# Shaping a minibinder against the exodeoxyribonuclease 7 small subunit

Our target is the bacterial exodeoxyribonuclease 7 small subunit.

Target sequence: MHQAPAPPAEPASYEAALHELEQLVARIESGQLPLDQMLAGYQRGASLLSFCRQRLDAVQEQIKVLDDGPLQPWVQQ

Starting binder: MSEEERKKERIKAQLRKTLKIYKKEKKANEEYLNYLRKRGLDKMKISRKVAEGYEYAIRIIERLMKSIREVIAQ

Co-folded model of the target and the binder:
């Protein structure tokens, strides 16, 4: 058994990240996975969510620059 | 307490903390979506789609966590 598999590649796009999340939830909700595999799927899901958050942060920063107004509190601290 | 019970308690504590974080993020994202709506949308359509996608992603993660909590509760 591989103890240090290559880290999963970043999603090719925002839409790909959402699609992978859908696939993960379908597998986990099927009831076919032992707890350790459900936790591994959750950890992958958390990584995918972080990817989506980075994309959101990028577009929010673009809007902040264009609007010149505060974008708080939903983005900062 | 058995090793299995300690593992389940660790998982419960982690899930509780993570749910609190995602609840705060979901609320902040709702406020951002409201801001975008007020600004008009011709130039902000992409930002709105990304924010809506993030809300969807959070809801998916919440479903994953619910499934894990149900297994632990058994």
């Amino acid at each position: 058994m591989h103890q240090a598999p290559a880290p999963p590649a970043e999603p090719a796009s925002y839409e790909a990240a959402l699609h992978e999340l859908e696939q993960l939830v379908a597998r986990i909700e099927s009831g076919q996975l032992p707890l350790d595999q459900m936790l591994a799927g959750y950890q992958r899901g958390a990584s995918l969510l972080s990817f989506c958050r980075q994309r959101l942060d990028a577009v929010q920063e673009q809007i902040k620059v264009l609007d010149d107004g505060p974008l708080q509190p939903w983005v900062q601290q | 307490m058995s090793e299995e019970e300690r593992k389940k308690e660790r998982i419960k504590a982690q899930l509780r903390k993570t749910l609190k974080i995602y609840k705060k993020e979901k609320k902040a994202n709702e406020e951002y979506l409201n801001y975008l709506r007020k600004r008009g949308l011709d130039k902000m359509k992409i930002s709105r789609k990304v924010a809506e996608g993030y809300e969807y992603a959070i809801r998916i993660i919440e479903r994953l966590m619910k499934s894990i909590r149900e297994v632990i509760a058994q």

Every structure and binding outcome here is computed rather than measured.

## The target from Arg55 to Asp67

We begin in the binder's second helix. When Ile46Asp is modeled, the complex with the target is stabilized. The isoleucine only grazes target Arg55, and the aspartate has no lasting partner, so the contacts don't explain the gain. We keep Asp46, and this design becomes the parent sequence, the one we build on and compare against.

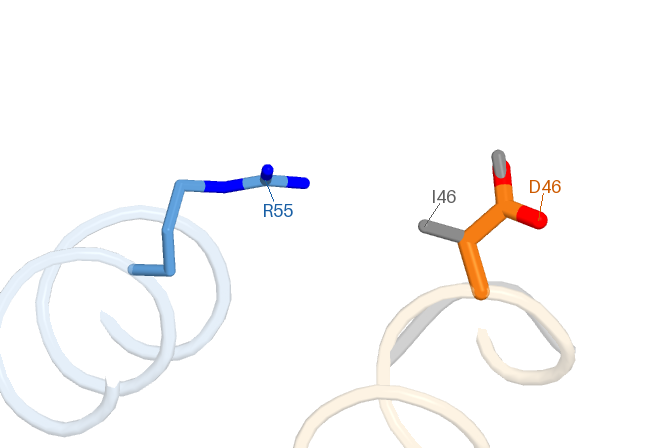
Ile46Asp beside target Arg55, with the old side chain in gray, the new one in orange and the target in blue. Only one of the repeated predictions is pictured each time, with dashes for its possible hydrogen bonds; only those that persist from model to model count as bonds in the text.

Under Ile11Met, Glu25Lys, Arg39Val and Ile72Phe, the interface is predicted to become far weaker. Binder Glu25 gives up its salt bridge to target Arg53, and binder Arg39 its bridge to target Asp67. The binder shifts, its new lysine pairing with target Asp57 and its methionine meeting target Tyr42 and Gln43. The lost bridges may matter, but four swaps share the blame. We keep none.

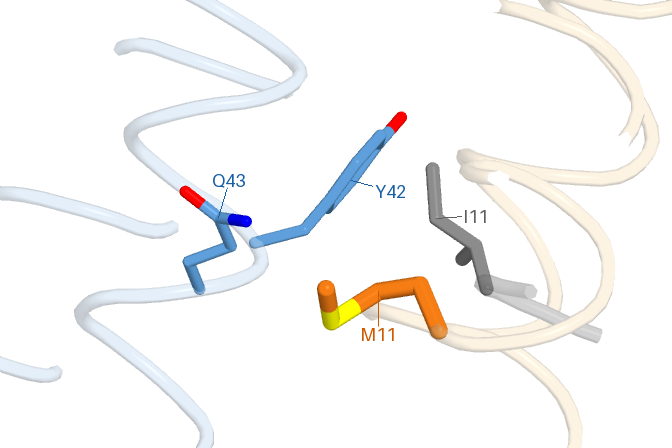
Ile11Met near target Tyr42 and Gln43, with the old binder laid onto the new pose.

Ser47Ile in helix 2, compared with the parent sequence, produces much looser predicted binding. Either side chain rests against target Val59 and Ile63, but other contacts vanish, including binder Val50 with target Val59 and binder Tyr35 with target Asp67. Perhaps the bulkier, branched isoleucine wedges this end apart. Serine stays.

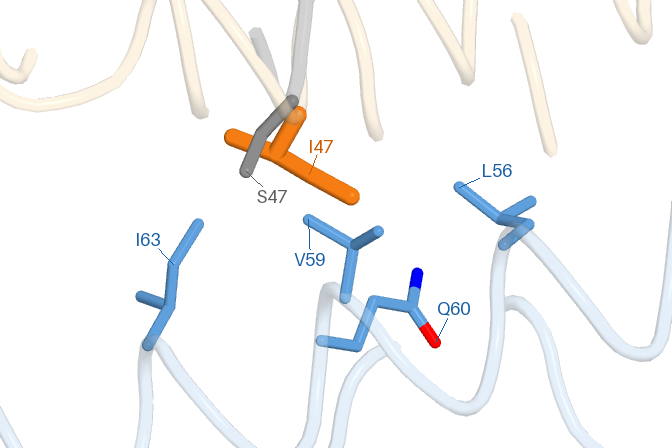
Ser47Ile with target Leu56, Val59, Gln60 and Ile63.

## Around target Leu49 and Arg53

When Ile21Lys, Tyr32Arg and Ile60Leu are modeled together, the complex is stabilized. In helix 1, Tyr32 lay against target Leu56 and Gln60; the arginine instead forms a salt bridge with target Asp57, despite approaching the target's positive Arg53. Binder position 21 makes no lasting contact either way, and binder Leu60 retains only target Leu21.

The whole binder also moves, bringing its Ile11 onto target Leu35 and Asp36, so the gain could come from the new bridge or the new seating. All three swaps go forward.

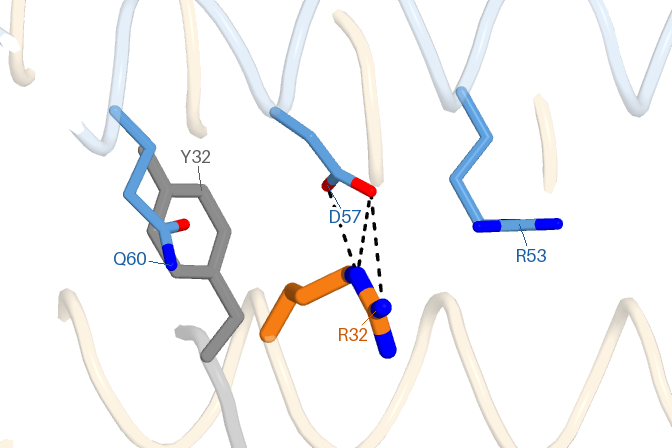
Tyr32Arg with target Arg53, Asp57 and Gln60, the old binder superimposed on the new pose.

Under Ile61Lys, in helix 2, the predicted interface is neither stronger nor weaker. Both residues lean on target Leu49, although binder Glu25 loses its own contact there. Remember that lysine has a long hydrocarbon stem, which may stand in for isoleucine. The parent sequence is unchanged.

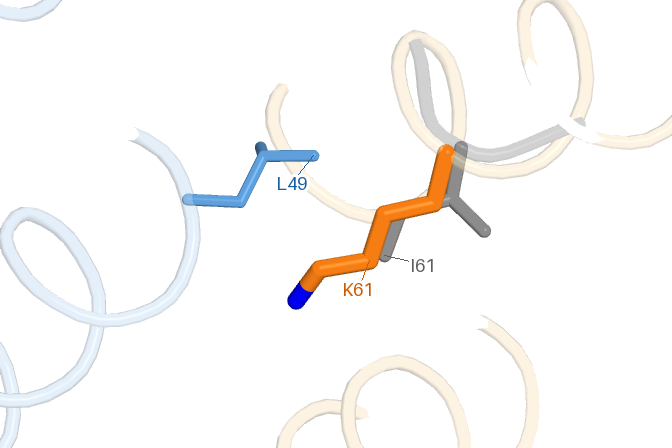
Ile61Lys next to target Leu49.

Now take Arg32Pro, Ser47Gly, Ala57Leu and Leu60Ile. Against the parent sequence, this design produces tighter predicted binding. Binder Ala57 hardly reached target Leu49, whereas the leucine nestles among target Leu49, Cys52, Arg53 and Leu56. The restored Ile60 touches target Leu49 as well as Leu21. Binder Pro32 trades the salt bridge for packing and a backbone hydrogen bond with target Gln60, while Gly47, like the serine, just brushes target Ile63.

Filling a largely hydrophobic patch with leucine is an attractive explanation, though this design doesn't isolate it. We carry all four swaps forward.

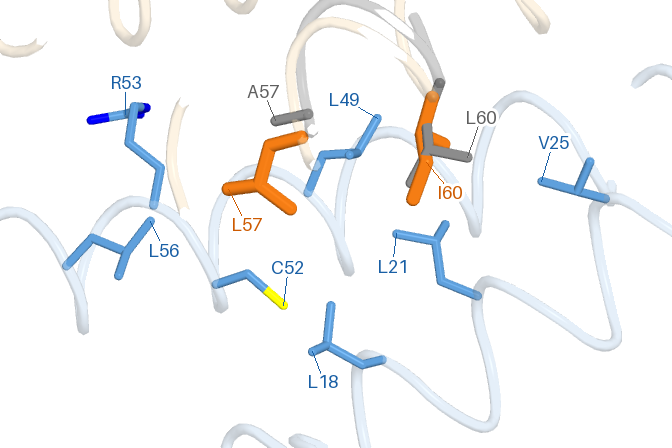
Ala57Leu and Leu60Ile with target Leu18, Leu21, Val25, Leu49, Cys52, Arg53 and Leu56.

When Thr18Tyr, Tyr35Ile, Leu41Met and Ile61Arg are modeled, the complex is destabilized. In helix 1, position 18 leaves target Tyr42 for Leu39 and Gln43. Position 35 loses both its packing against target Lys64 and its hydrogen bonds to target Asp67 and Asp68. The loop methionine adds target Ile63, and the arginine still meets target Leu49, but apparently that doesn't compensate. We set this design aside.

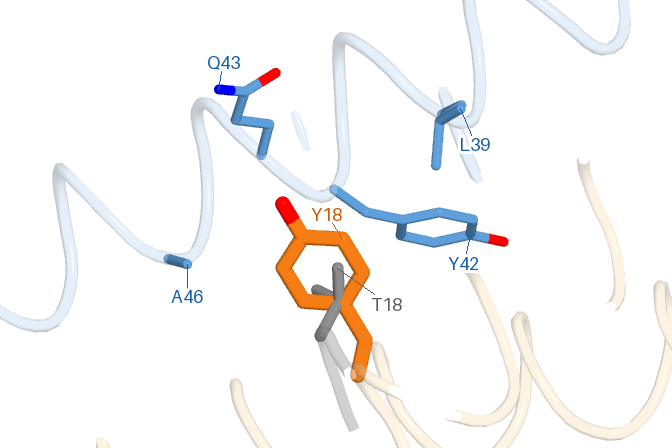
Thr18Tyr with target Leu39, Tyr42, Gln43 and Ala46.

Under Asn29Tyr, in helix 1, the interface is expected to be about as strong as before. The asparagine touches target Arg53; the tyrosine also reaches target Leu49 and hydrogen-bonds to the backbone of both. Meanwhile, binder Leu57 exchanges target Arg53 and Leu56 for Tyr14 and Leu18. Contacts seem to be redistributed without net benefit, and Asn29 stays.

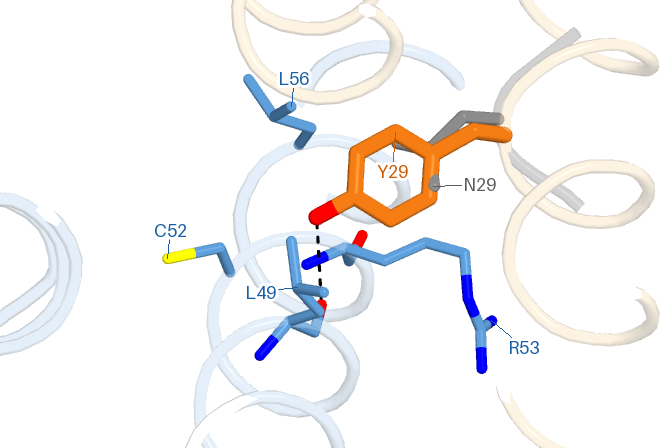
Asn29Tyr with target Leu49, Cys52, Arg53 and Leu56.

## Target Tyr42 and the acidic patches

Asn29Glu, Leu36Ser and Ser67Ile, compared with the parent sequence, produce far looser predicted binding. In helix 2, Ser67 hydrogen-bonds to target Tyr42; isoleucine has no hydroxyl and sits against target Ile28 and Glu29 instead. Shortening binder Leu36 removes its packing against target Gln60, though the new glutamate hydrogen-bonds there. The binder shifts, and its Ile11 leaves target Leu35 and Asp36. Any of these changes could contribute, and we keep none.

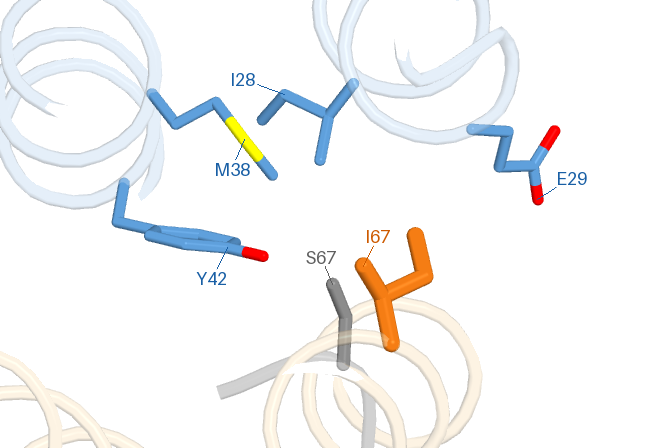
Ser67Ile with target Ile28, Glu29, Met38 and Tyr42.

When Tyr22Leu, Glu25Gln, Ile60Val and Leu64Phe are modeled, the complex is about equally stable. Helix 1 loses Tyr22's hydrogen bonds to the target backbone and Glu25's bridge to target Arg53. In helix 2, the valine lets go of target Leu21, but the phenylalanine keeps target Val25, Ile28 and Tyr42 while adding Leu21, Gly45 and Leu49. The larger ring may offset the losses. The parent sequence stands.

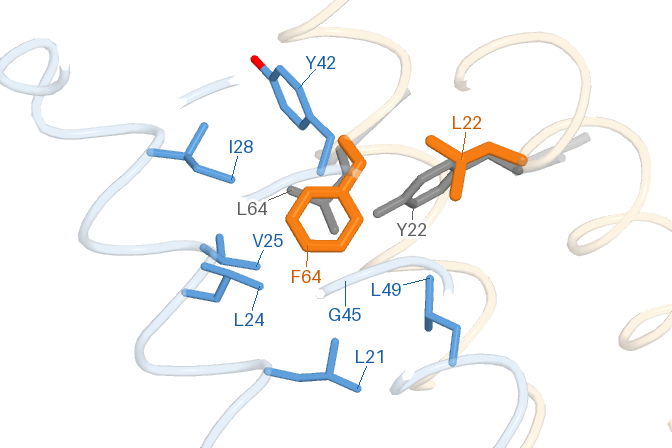
Leu64Phe and Tyr22Leu with target Leu21, Val25, Ile28, Tyr42, Gly45 and Leu49.

Under Arg63Asn, in helix 2, the computed interface neither gains nor loses appreciable strength. A salt bridge to target Glu29 becomes a hydrogen bond, which suggests that a neutral polar partner is enough here. We retain the arginine.

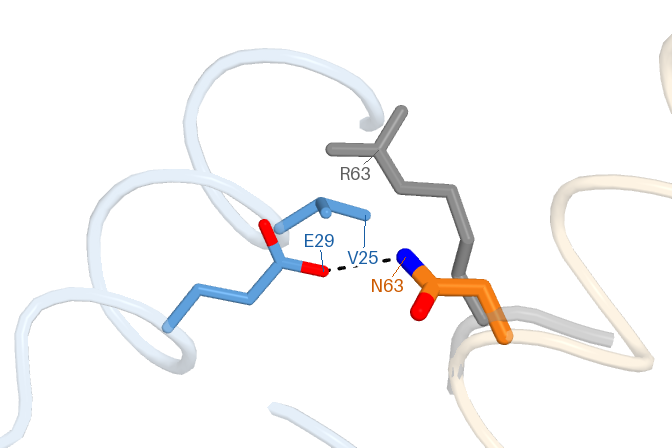
Arg63Asn with target Val25 and Glu29.

Tyr35Phe in helix 1 produces predicted binding equivalent to that of the parent sequence. Removing the hydroxyl removes the hydrogen bonds to target Asp67 and Asp68, while the ring still lies against target Lys64. So those bonds appear to add little, perhaps because water competes for them. Tyr35 remains.

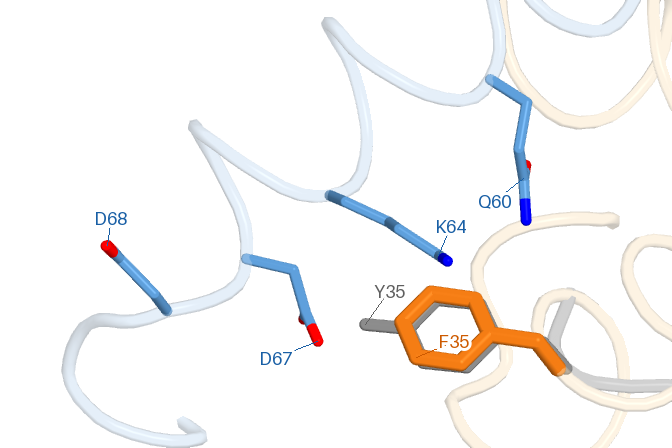
Tyr35Phe with target Gln60, Lys64, Asp67 and Asp68.

## The binding faces of both binder helices

When Leu15Lys, Glu25Asp, Leu57Lys and Leu64Ala are modeled, the complex is greatly destabilized. The binder can't be placed reliably, so we have only the old contacts to reason from. Its Leu15 covered target Leu39 and Tyr42, its Leu57 the patch around target Leu49, and its Leu64 target Val25, Ile28 and Tyr42. Charging or trimming these leucines probably spoils hydrophobic packing, and the shorter aspartate may struggle to reach target Arg53. We drop this design.

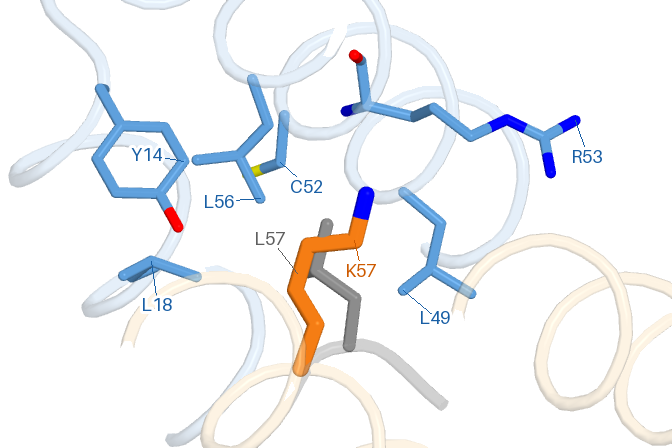
Leu57Lys with target Tyr14, Leu18, Leu49, Cys52, Arg53 and Leu56.

Under Tyr35Arg, Leu57Ala and Arg63Glu, the predicted interface becomes much weaker. Again, no trustworthy placement emerges. Going by the parent sequence, we have shrunk a well-packed leucine and put like charges near target Lys64 and Glu29. Earlier designs did dock with Ala57, so the alanine may not be the whole story. None of these swaps goes forward.

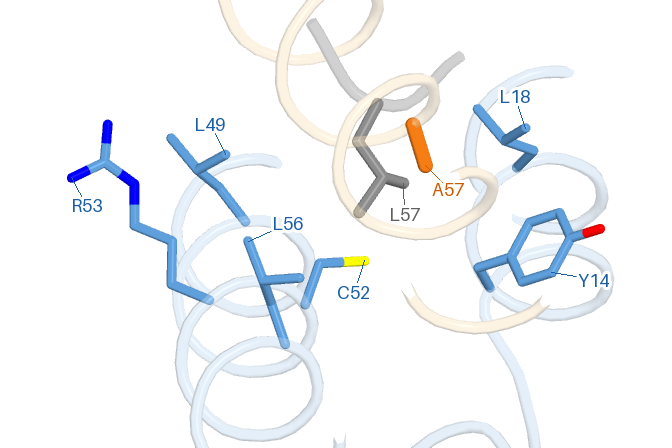
Leu57Ala with target Tyr14, Leu18, Leu49, Cys52, Arg53 and Leu56.

Thr18Leu, Gly53Trp, Arg63Tyr and Ser67Tyr produce looser predicted binding than the parent sequence. Each new side chain finds a partner: the leucine meets target Tyr42 and Gln43, the tryptophan target Leu56, and both tyrosines target Glu29. But the salt bridge to that glutamate goes, as do binder Ser67's hydrogen bonds to target Tyr42, and binder Leu57 slips off target Leu49. Three new aromatic residues may crowd helix 2. We stay with the parent sequence.

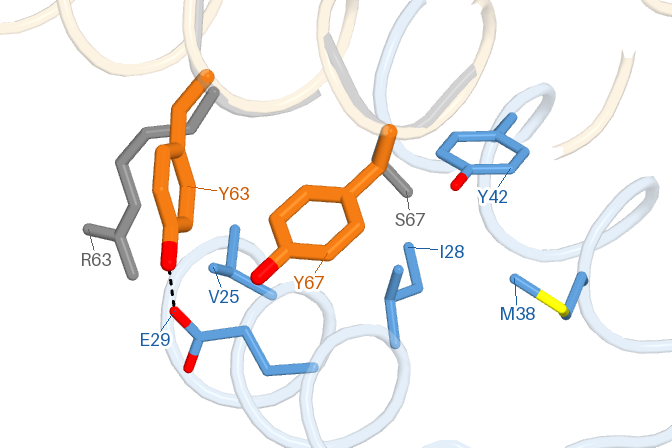
Ser67Tyr and Arg63Tyr with target Val25, Ile28, Glu29, Met38 and Tyr42.

When Arg10Lys, Tyr22Leu, Tyr56His and Ser67Asn are modeled, the stability of the complex is essentially unaffected. Binder position 10 has no steady partner before or after, and Leu22 keeps only target Ala46. The histidine still touches target Leu18 but loses the hydrogen bond to target Glu22. The asparagine preserves a hydrogen bond to target Tyr42, which may help it substitute for serine. These swaps are not adopted.

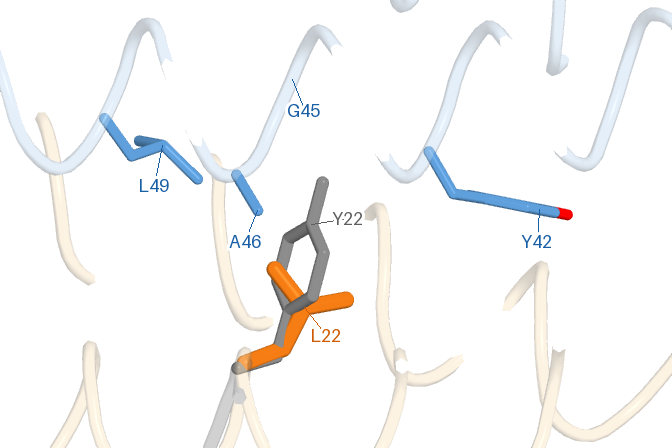
Tyr22Leu with target Tyr42, Gly45, Ala46 and Leu49.

## The interface as a whole

Our best design carries Ile21Lys, Tyr32Pro, Ile46Asp, Ser47Gly and Ala57Leu, and it is predicted to bind far better than the starting binder.

Best design: MSEEERKKERIKAQLRKTLKKYKKEKKANEEPLNYLRKRGLDKMKDGRKVAEGYEYLIRIIERLMKSIREVIAQ

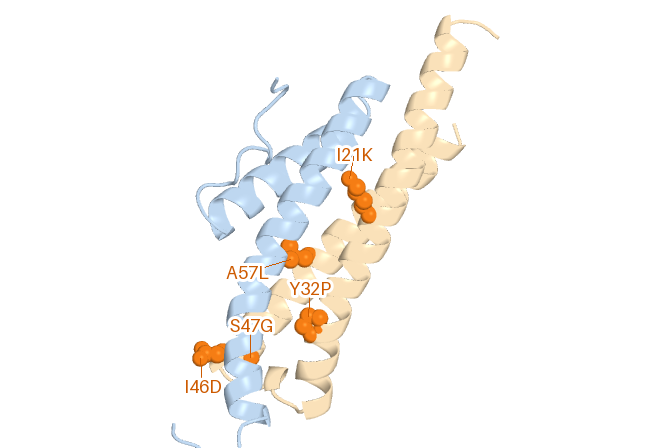
The whole final complex, with the target in pale blue, the binder in pale orange and the side chains that differ from the start as orange spheres.

So what does this target want? The predictions favor a hydrophobic face on the binder's second helix: Leu57 against target Leu49, Cys52 and Leu56, with Ile60 and Leu64 extending over target Leu21, Val25, Ile28 and Tyr42. From helix 1, Ile11 and Leu15 cover the region around target Leu39, while Pro32 and Leu36 meet target Gln60.

They also favor aspartate over isoleucine at binder position 46 and a small residue at 47. With less certainty, since the evidence comes largely from grouped swaps, they favor an aromatic ring at 35 and a compact hydrogen-bonding residue at 67, facing target Tyr42. The hydroxyl at binder position 35 and the charge at 63 each look dispensable, and 61 tolerates lysine.

The predictions argue against isoleucine at 47, and against combinations that charge or shrink the binder's interface leucines, load helix 2 with large rings, or reverse the charges facing target Arg53 and Glu29.